Side-chain replacements in a minibinder against a yippee-like protein

The target was a yippee-like protein from the yeast family Phaffomycetaceae, possibly a single domain of it: MGLYYQKQLDNKNNTRTIYRCADCHSHIFTSAHVQSDNFNGKHGPGFLVSRVVNVKPGKFEAREMLTGMYEVCDIHCQQCDLYLGWKYLHADRYEEKYKEHSYVMELRDLDHDDKDKKMTRHSNVLNVWY

The starting binder was a helical miniprotein of 79 residues: QTLPELLAEIEGYNRRIREIIRQEEAAEAAGTPEGDAEIVRLDAELNELNRQNRPVMNRTFALPDELAARERRQRRQQQ

Predicted complex (target, then binder):
Amino acid sequence: MGLYYQKQLDNKNNTRTIYRCADCHSHIFTSAHVQSDNFNGKHGPGFLVSRVVNVKPGKFEAREMLTGMYEVCDIHCQQCDLYLGWKYLHADRYEEKYKEHSYVMELRDLDHDDKDKKMTRHSNVLNVWY
Amino acid sequence: QTLPELLAEIEGYNRRIREIIRQEEAAEAAGTPEGDAEIVRLDAELNELNRQNRPVMNRTFALPDELAARERRQRRQQQ
Repeated sequence: MGLYYQKQLDNKNNTRTIYRCADCHSHIFTSAHVQSDNFNGKHGPGFLVSRVVNVKPGKFEAREMLTGMYEVCDIHCQQCDLYLGWKYLHADRYEEKYKEHSYVMELRDLDHDDKDKKMTRHSNVLNVWY
Repeated sequence: QTLPELLAEIEGYNRRIREIIRQEEAAEAAGTPEGDAEIVRLDAELNELNRQNRPVMNRTFALPDELAARERRQRRQQQ
């Protein structure tokens, strides 16, 4: 089986952050698509994100959460199958419908390169700390 | 400003965001330099919509009933 096509997110004209799969570093979303940074995932803090790439859905299922009933699917990295978060497909309560078609992306399963914009002069071997 | 009014504003922003994402998906499918330039413009528009929507979301969650629900969600956002 060959590798899946990997979409590359562009950020060369601004200072946005590209978020990547923690395991395989596929691009997943940019900071431009973050609707809220005040969400909680299954394993820690997460973002509410309006658009993601290079992912695949799991089973569609009903899930009871603190705020009511939803229909959701878990979201995995398309390349390496790492669990990344979930997609809201339907929210029962009208107060929660703003979540529909958005994703909770868990920060634990993401990597980002805040230093890429500052490190364009350096090779990837030198890494992110400076 | 009432909770239904705040929720209606958020829904308006979400509708606009969904349309822009649909346009981004179409531009990406084209795979052309013109499509790439359009995606840059659309991303800037999304950033502006999110910037405008953030205070509306913050006011909505500051309402007493929404604050209580939000606090419970922040402690336990799960199944």

The site included the target's Ala32, His33 and Gln35, the helical stretch from Tyr94 to Tyr98, and the basic residues Lys7, Arg16 and Arg51. The binder laid two helices across this surface, and the starting design served as the first lead. All structures and binding effects here were computed, and experiments might show something different.

The first candidate had threonine in place of the binder's Ile10, which rested against the target's Tyr98 from the first helix. Predicted binding was reduced, and the model could no longer place the binder reliably. Threonine is smaller and more polar, so it probably made a poorer partner for the aromatic ring.

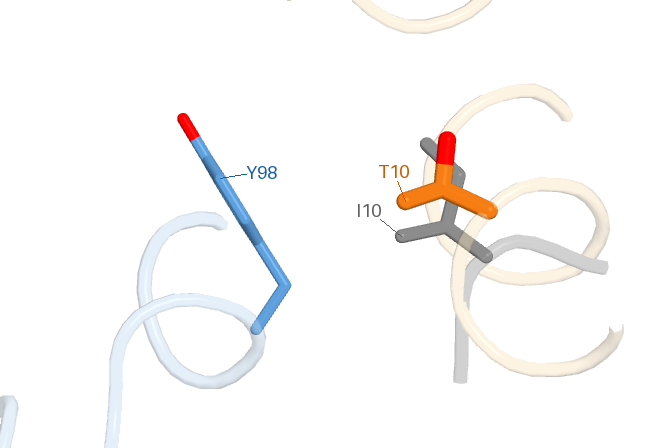
Threonine in place of Ile10 near Tyr98, with the old side chain gray, the new one orange and the target's residues blue. Throughout, dashed lines are the polar contacts of just the one model drawn; the description keeps to bonds found in a majority of the models.

Next came leucine in place of Pro64, a residue of the second helix with no steady contact with the target. Predicted affinity was much higher, and this candidate became the current lead. The binder shifted, Leu64 lay against the target's Glu95, and the binder's Asn47 and Phe61 gained contact with Ala32 and Phe39, respectively. Leucine probably helped both by offering more nonpolar surface and by restoring a backbone hydrogen bond donor, which proline lacks, to the helix.

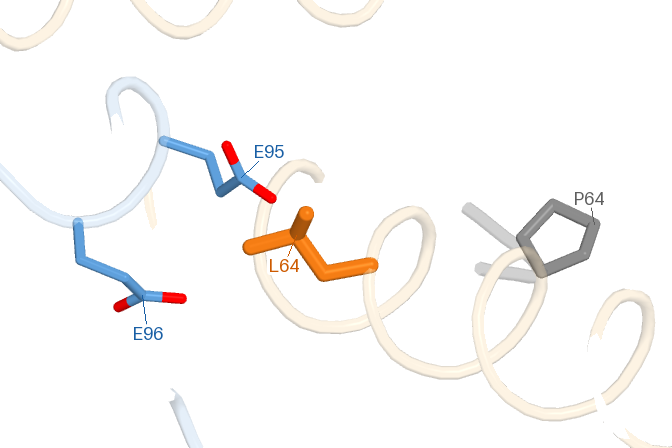
Leucine in place of Pro64 near the target's Glu95 and Glu96, with the old binder laid onto the new pose.

Tyrosine was then tried in place of Phe61, whose ring touched the target's Phe39 and Tyr98. The candidate ranked far lower, with no dependable docking arrangement. Tyrosine adds only a hydroxyl, which suggests that this aromatic patch had no room or hydrogen-bonding partner for it.

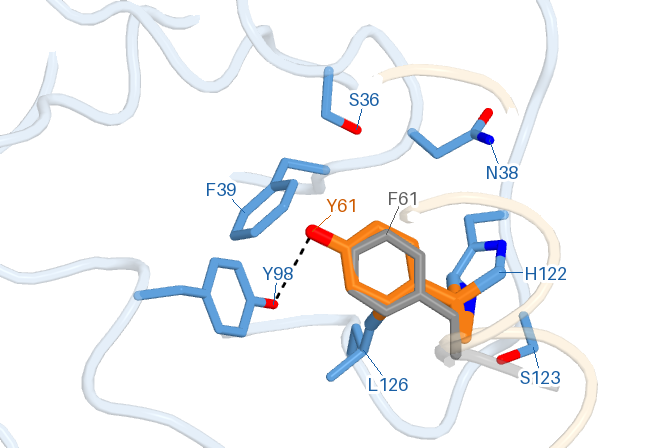
Tyrosine in place of Phe61, with target residues including Asn38, Phe39 and Tyr98.

The following candidate combined lysine in place of Glu24 with proline in place of Asn50. Glu24 had a hydrogen bond to the target's His33 and a salt bridge to Arg51, while Asn50 hydrogen-bonded to the backbone of Ala32 and Val34. The predicted effect was strongly negative, and the binder's position became uncertain. Lysine could have been repelled by Arg51, and proline could have bent the helix while removing the asparagine's bonds, but their shares could not be separated.

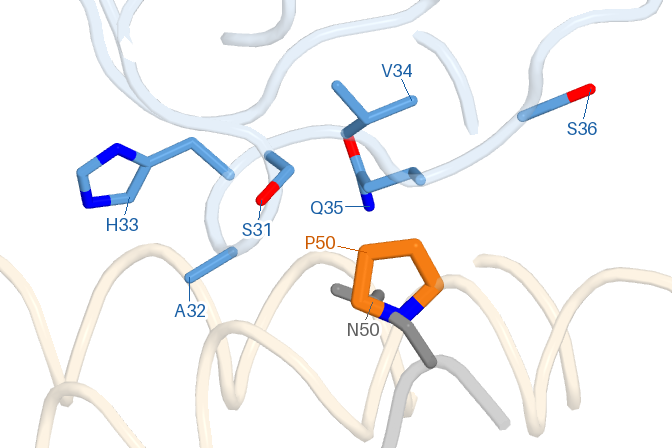
Proline in place of Asn50 near the target's Ala32, His33 and Val34, with the variant laid onto the earlier pose.

Another pair put lysine in place of Arg18, which only grazed the target's His101, and proline in place of Glu24, the partner of His33 and Arg51. This candidate was expected to be a much weaker binder, and no reliable complex emerged. Proline seems the likelier cause, since it removed the carboxylate and interrupted a helix, although neither replacement was tested alone.

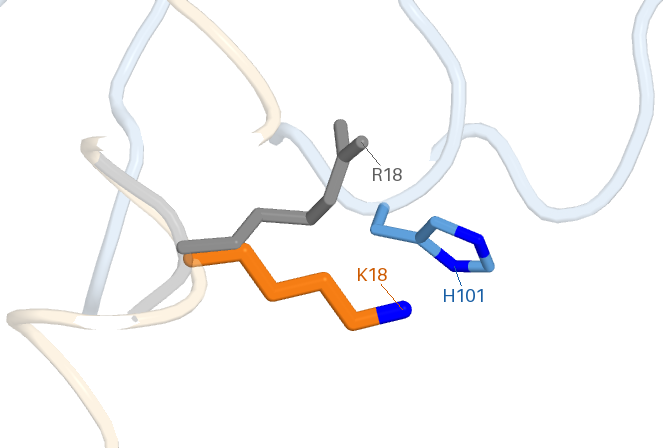
Lysine in place of Arg18 near the target's His101, with the variant laid onto the earlier pose.

Glutamine in place of Leu7 altered a side chain that lay against the target's Tyr94 and Glu95. Predicted binding fell sharply, and the model did not settle on a placement. A polar amide was presumably a poor substitute for leucine's hydrocarbon surface beside the tyrosine ring.

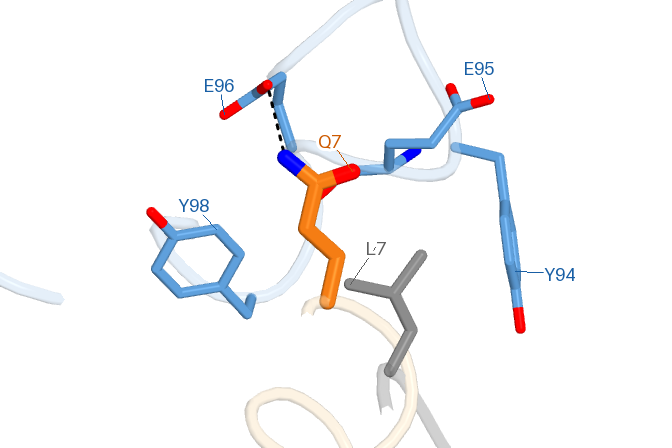
Glutamine in place of Leu7, with the target's Tyr94, Glu95, Glu96 and Tyr98.

Proline in place of Asn50 appeared again, now with lysine in place of Glu28. The asparagine bonded to the target's backbone at Ala32 and Val34, and the glutamate formed salt bridges with Lys7 and Arg51. The candidate ranked far below the current lead and had no trustworthy pose. Charge reversal beside basic residues and a proline within the helix were each plausible causes.

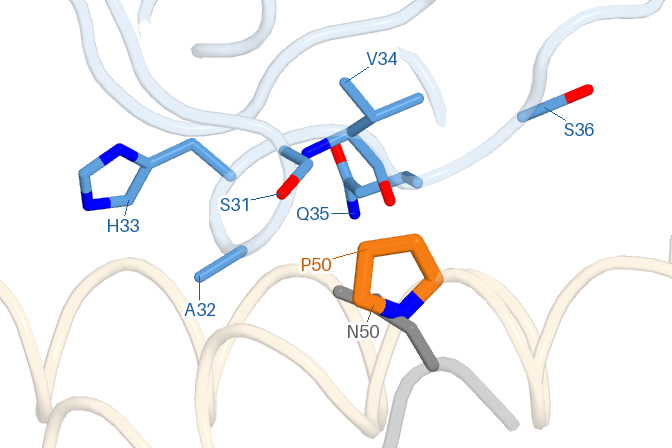
Proline in place of Asn50 beside the target's Ser31 to Ser36, with the variant laid onto the earlier pose.

The next candidate carried threonine in place of Ala68 and proline in place of Arg72, both late in the second helix and neither in steady contact with the target. Predicted binding was improved, and both were kept in the current lead. The new residues also stayed off the target, but the pose shifted. The binder's Glu11 now touched Tyr98, Glu25 paired with Arg51 and Asp36 paired with Lys12, while Asn47 left Ala32. The benefit was probably indirect and could not be assigned to either replacement.

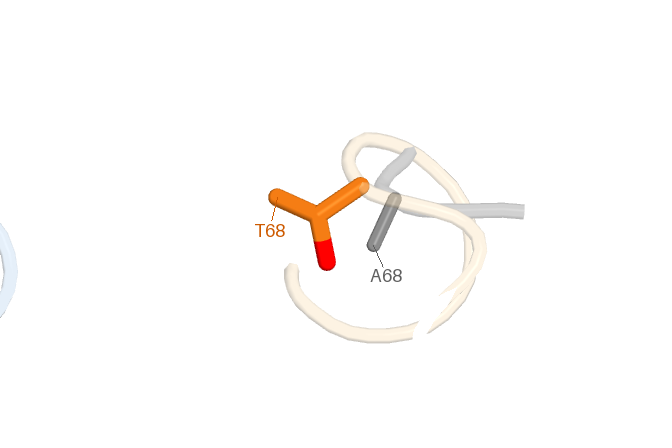
Threonine in place of Ala68, with no target residue close enough to be drawn.

Aspartate in place of Glu25 shortened a side chain that formed a salt bridge with the target's Arg51. Predicted affinity was much lower. The bridge survived and the binder's Glu28 gained contact with Lys7, but Glu11 lost its hold on Tyr98 and Asp36 its pairing with Lys12. Keeping the bridge with a shorter side chain may have pulled the binder out of line elsewhere.

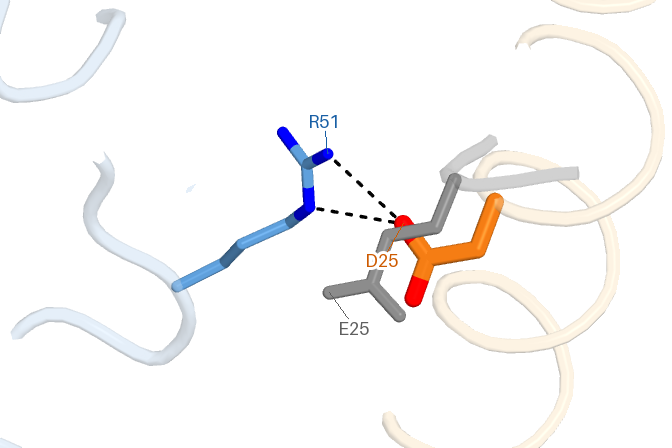
Aspartate in place of Glu25, with the target's Arg51.

Tyrosine was tested in place of Leu3, which lightly brushed the target's Tyr94 and Glu95. The predicted effect was large and negative. Tyr3 found no steady partner, the binder's Asn14 gained contact with Tyr98, and its Gln79 lost a backbone hydrogen bond to Asn40. These small changes did not readily explain so large a drop.

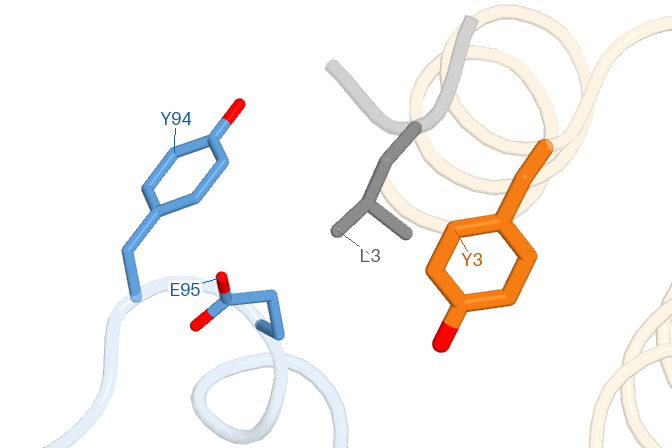
Tyrosine in place of Leu3, with the target's Tyr94 and Glu95.

Phenylalanine then stood in place of Asn14, which hydrogen-bonded to the target's Gln35 and the backbone of Tyr98. This candidate was expected to bind far more weakly. The binder adopted a different pose, with Phe14 against the target's Ser31, Val34 and Phe47. The bulky ring could not reproduce the amide's bonds, which probably helped fix the earlier alignment.

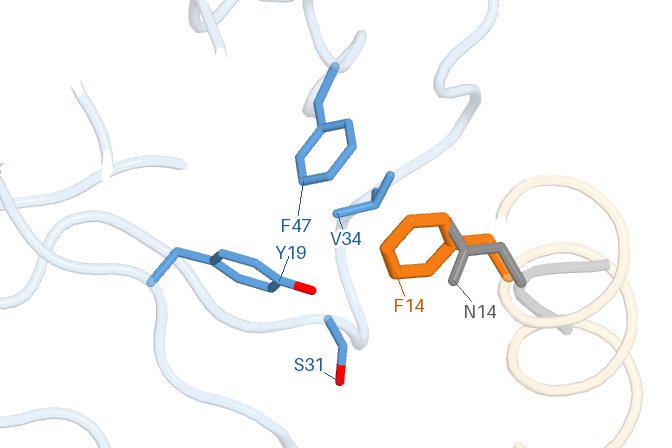
Phenylalanine in place of Asn14 near the target's Ser31, Val34 and Phe47, with the old binder laid onto the new pose.

Valine in place of Ile10 came together with tyrosine in place of Arg54. Ile10 touched the target's Tyr98, and Arg54 only skimmed Val34 and Gln35. The pair ranked much lower. Val10 still reached Tyr98, and Tyr54 lay against Gln35 and Ser36. The binder's Asn14 and Leu46 gained contacts, but Glu11 lost Tyr98 and Glu24 lost its salt bridge to Arg51. Either replacement might have disturbed the fit, and the added packing apparently did not compensate.

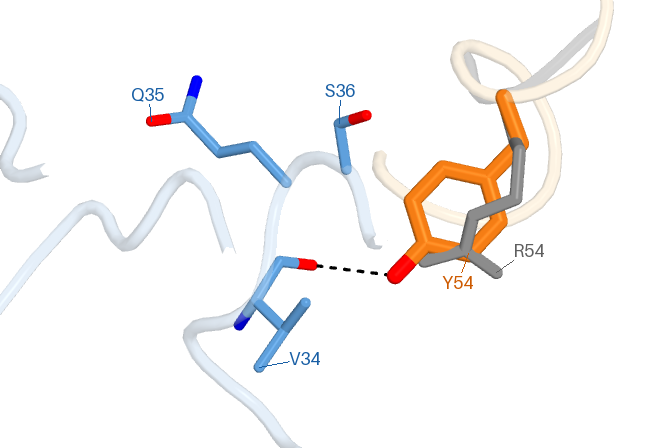
Tyrosine in place of Arg54, with the target's Val34, Gln35 and Ser36.

Serine in place of Glu11 changed a residue that leaned on the target's Tyr98 and hydrogen-bonded to its backbone. Predicted binding was greatly reduced, and the docking became unreliable. Serine was probably too short to supply either interaction.

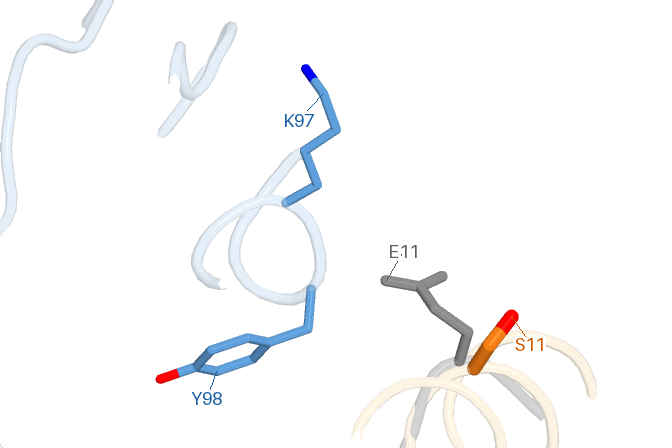
Serine in place of Glu11 near the target's Lys97 and Tyr98, with the variant laid onto the earlier pose.

Valine was put in place of Leu63, a residue of the second helix without a steady partner on the target. The candidate ranked higher and became the current lead. Val63 made no steady contact either, while the binder's terminal Gln78 left Lys42 and Trp86, and its Gln79 left Phe39. The contacts did not explain the gain, though they suggested that these tail interactions were dispensable.

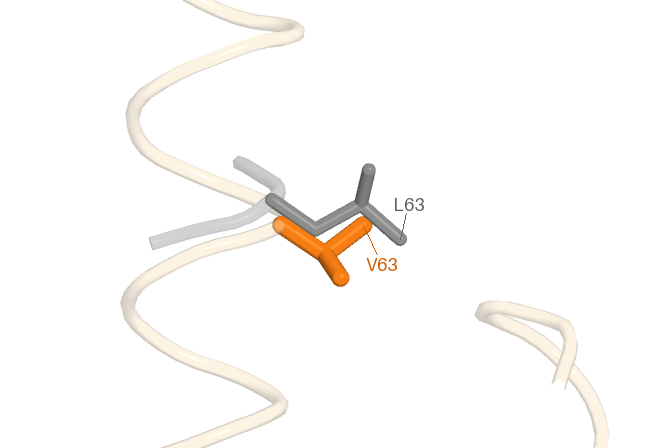
Valine in place of Leu63, with no target residue near enough to be shown.

Histidine in place of Asp43 changed a residue that lay against the target's Arg16 and formed a salt bridge with it. Predicted affinity dropped steeply, and no convincing pose remained. A larger, mostly neutral ring was unlikely to satisfy the arginine as the carboxylate had.

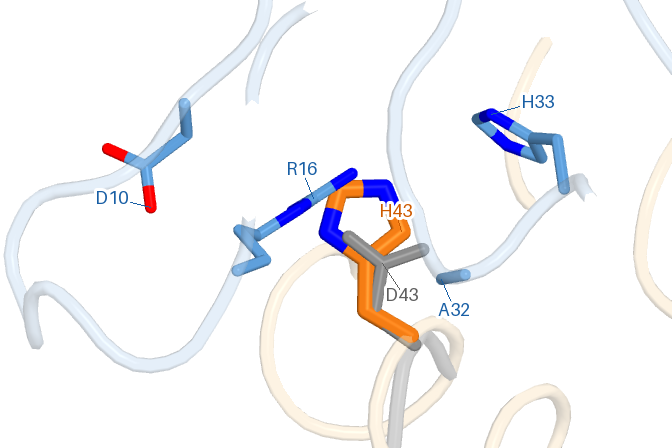
Histidine in place of Asp43 near the target's Asp10, Arg16, Ala32 and His33, with the variant laid onto the earlier pose.

Histidine was also tried in place of Leu46, which rested on the target's Ala32. The predicted effect was negative. The binder shifted, with His46 hydrogen-bonding to the target's Ser50 and touching Arg51. The binder's Arg18, Glu28 and Asn50 gained contacts too, but Ile21 lost Ser50, Glu24 its bond to His33 and Glu25 its bridge to Arg51. The new interactions seem to have displaced more useful ones.

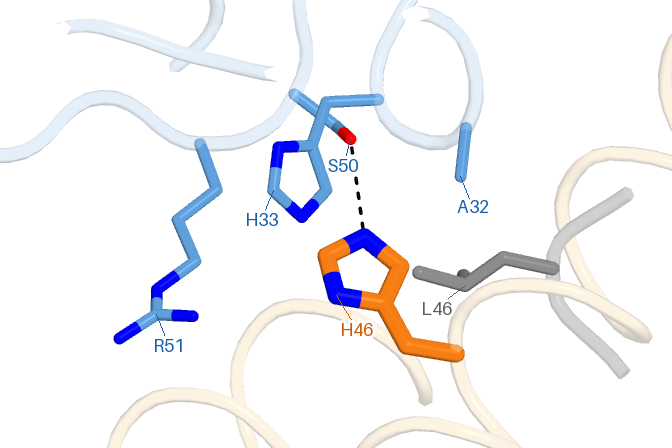
Histidine in place of Leu46, with the target's Ala32, His33, Ser50 and Arg51.

The best design overall carried valine in place of Leu63, leucine in place of Pro64, threonine in place of Ala68 and proline in place of Arg72. It ranked far above the start and had a confidently predicted interface: QTLPELLAEIEGYNRRIREIIRQEEAAEAAGTPEGDAEIVRLDAELNELNRQNRPVMNRTFAVLDELTAREPRQRRQQQ

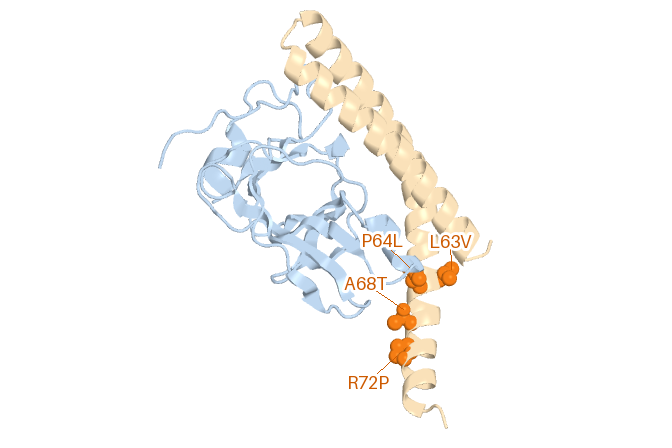
The final complex, with the target pale blue, the binder pale orange and the side chains that differ from the start as orange spheres.

The predictions favored nonpolar side chains around the target's Tyr94, Glu95 and Tyr98, supplied by the binder's Leu7, Ile10, Phe61 and Leu64, with Met57 alongside. They also favored leucine at position 46 against Ala32, a long glutamate at 11, and a hydrogen-bonding asparagine at 14. Asn50 bonded to the target's backbone, though it was never replaced alone. The target's basic residues were best met by acids, with Asp43 facing Arg16 and Glu24, Glu25 and Glu28 surrounding Arg51, and at position 25 length mattered as well as charge.

The predictions disfavored added polar groups at the nonpolar contacts, bulky rings at positions 3 and 14, and shortened or neutralized acids. Candidates that reversed a charge near Arg51 or put proline into the contacting stretches of helix also fared poorly, although always with paired replacements. All the predicted gains came from positions late in the second helix that had made no steady contact, while the established interface was best left intact.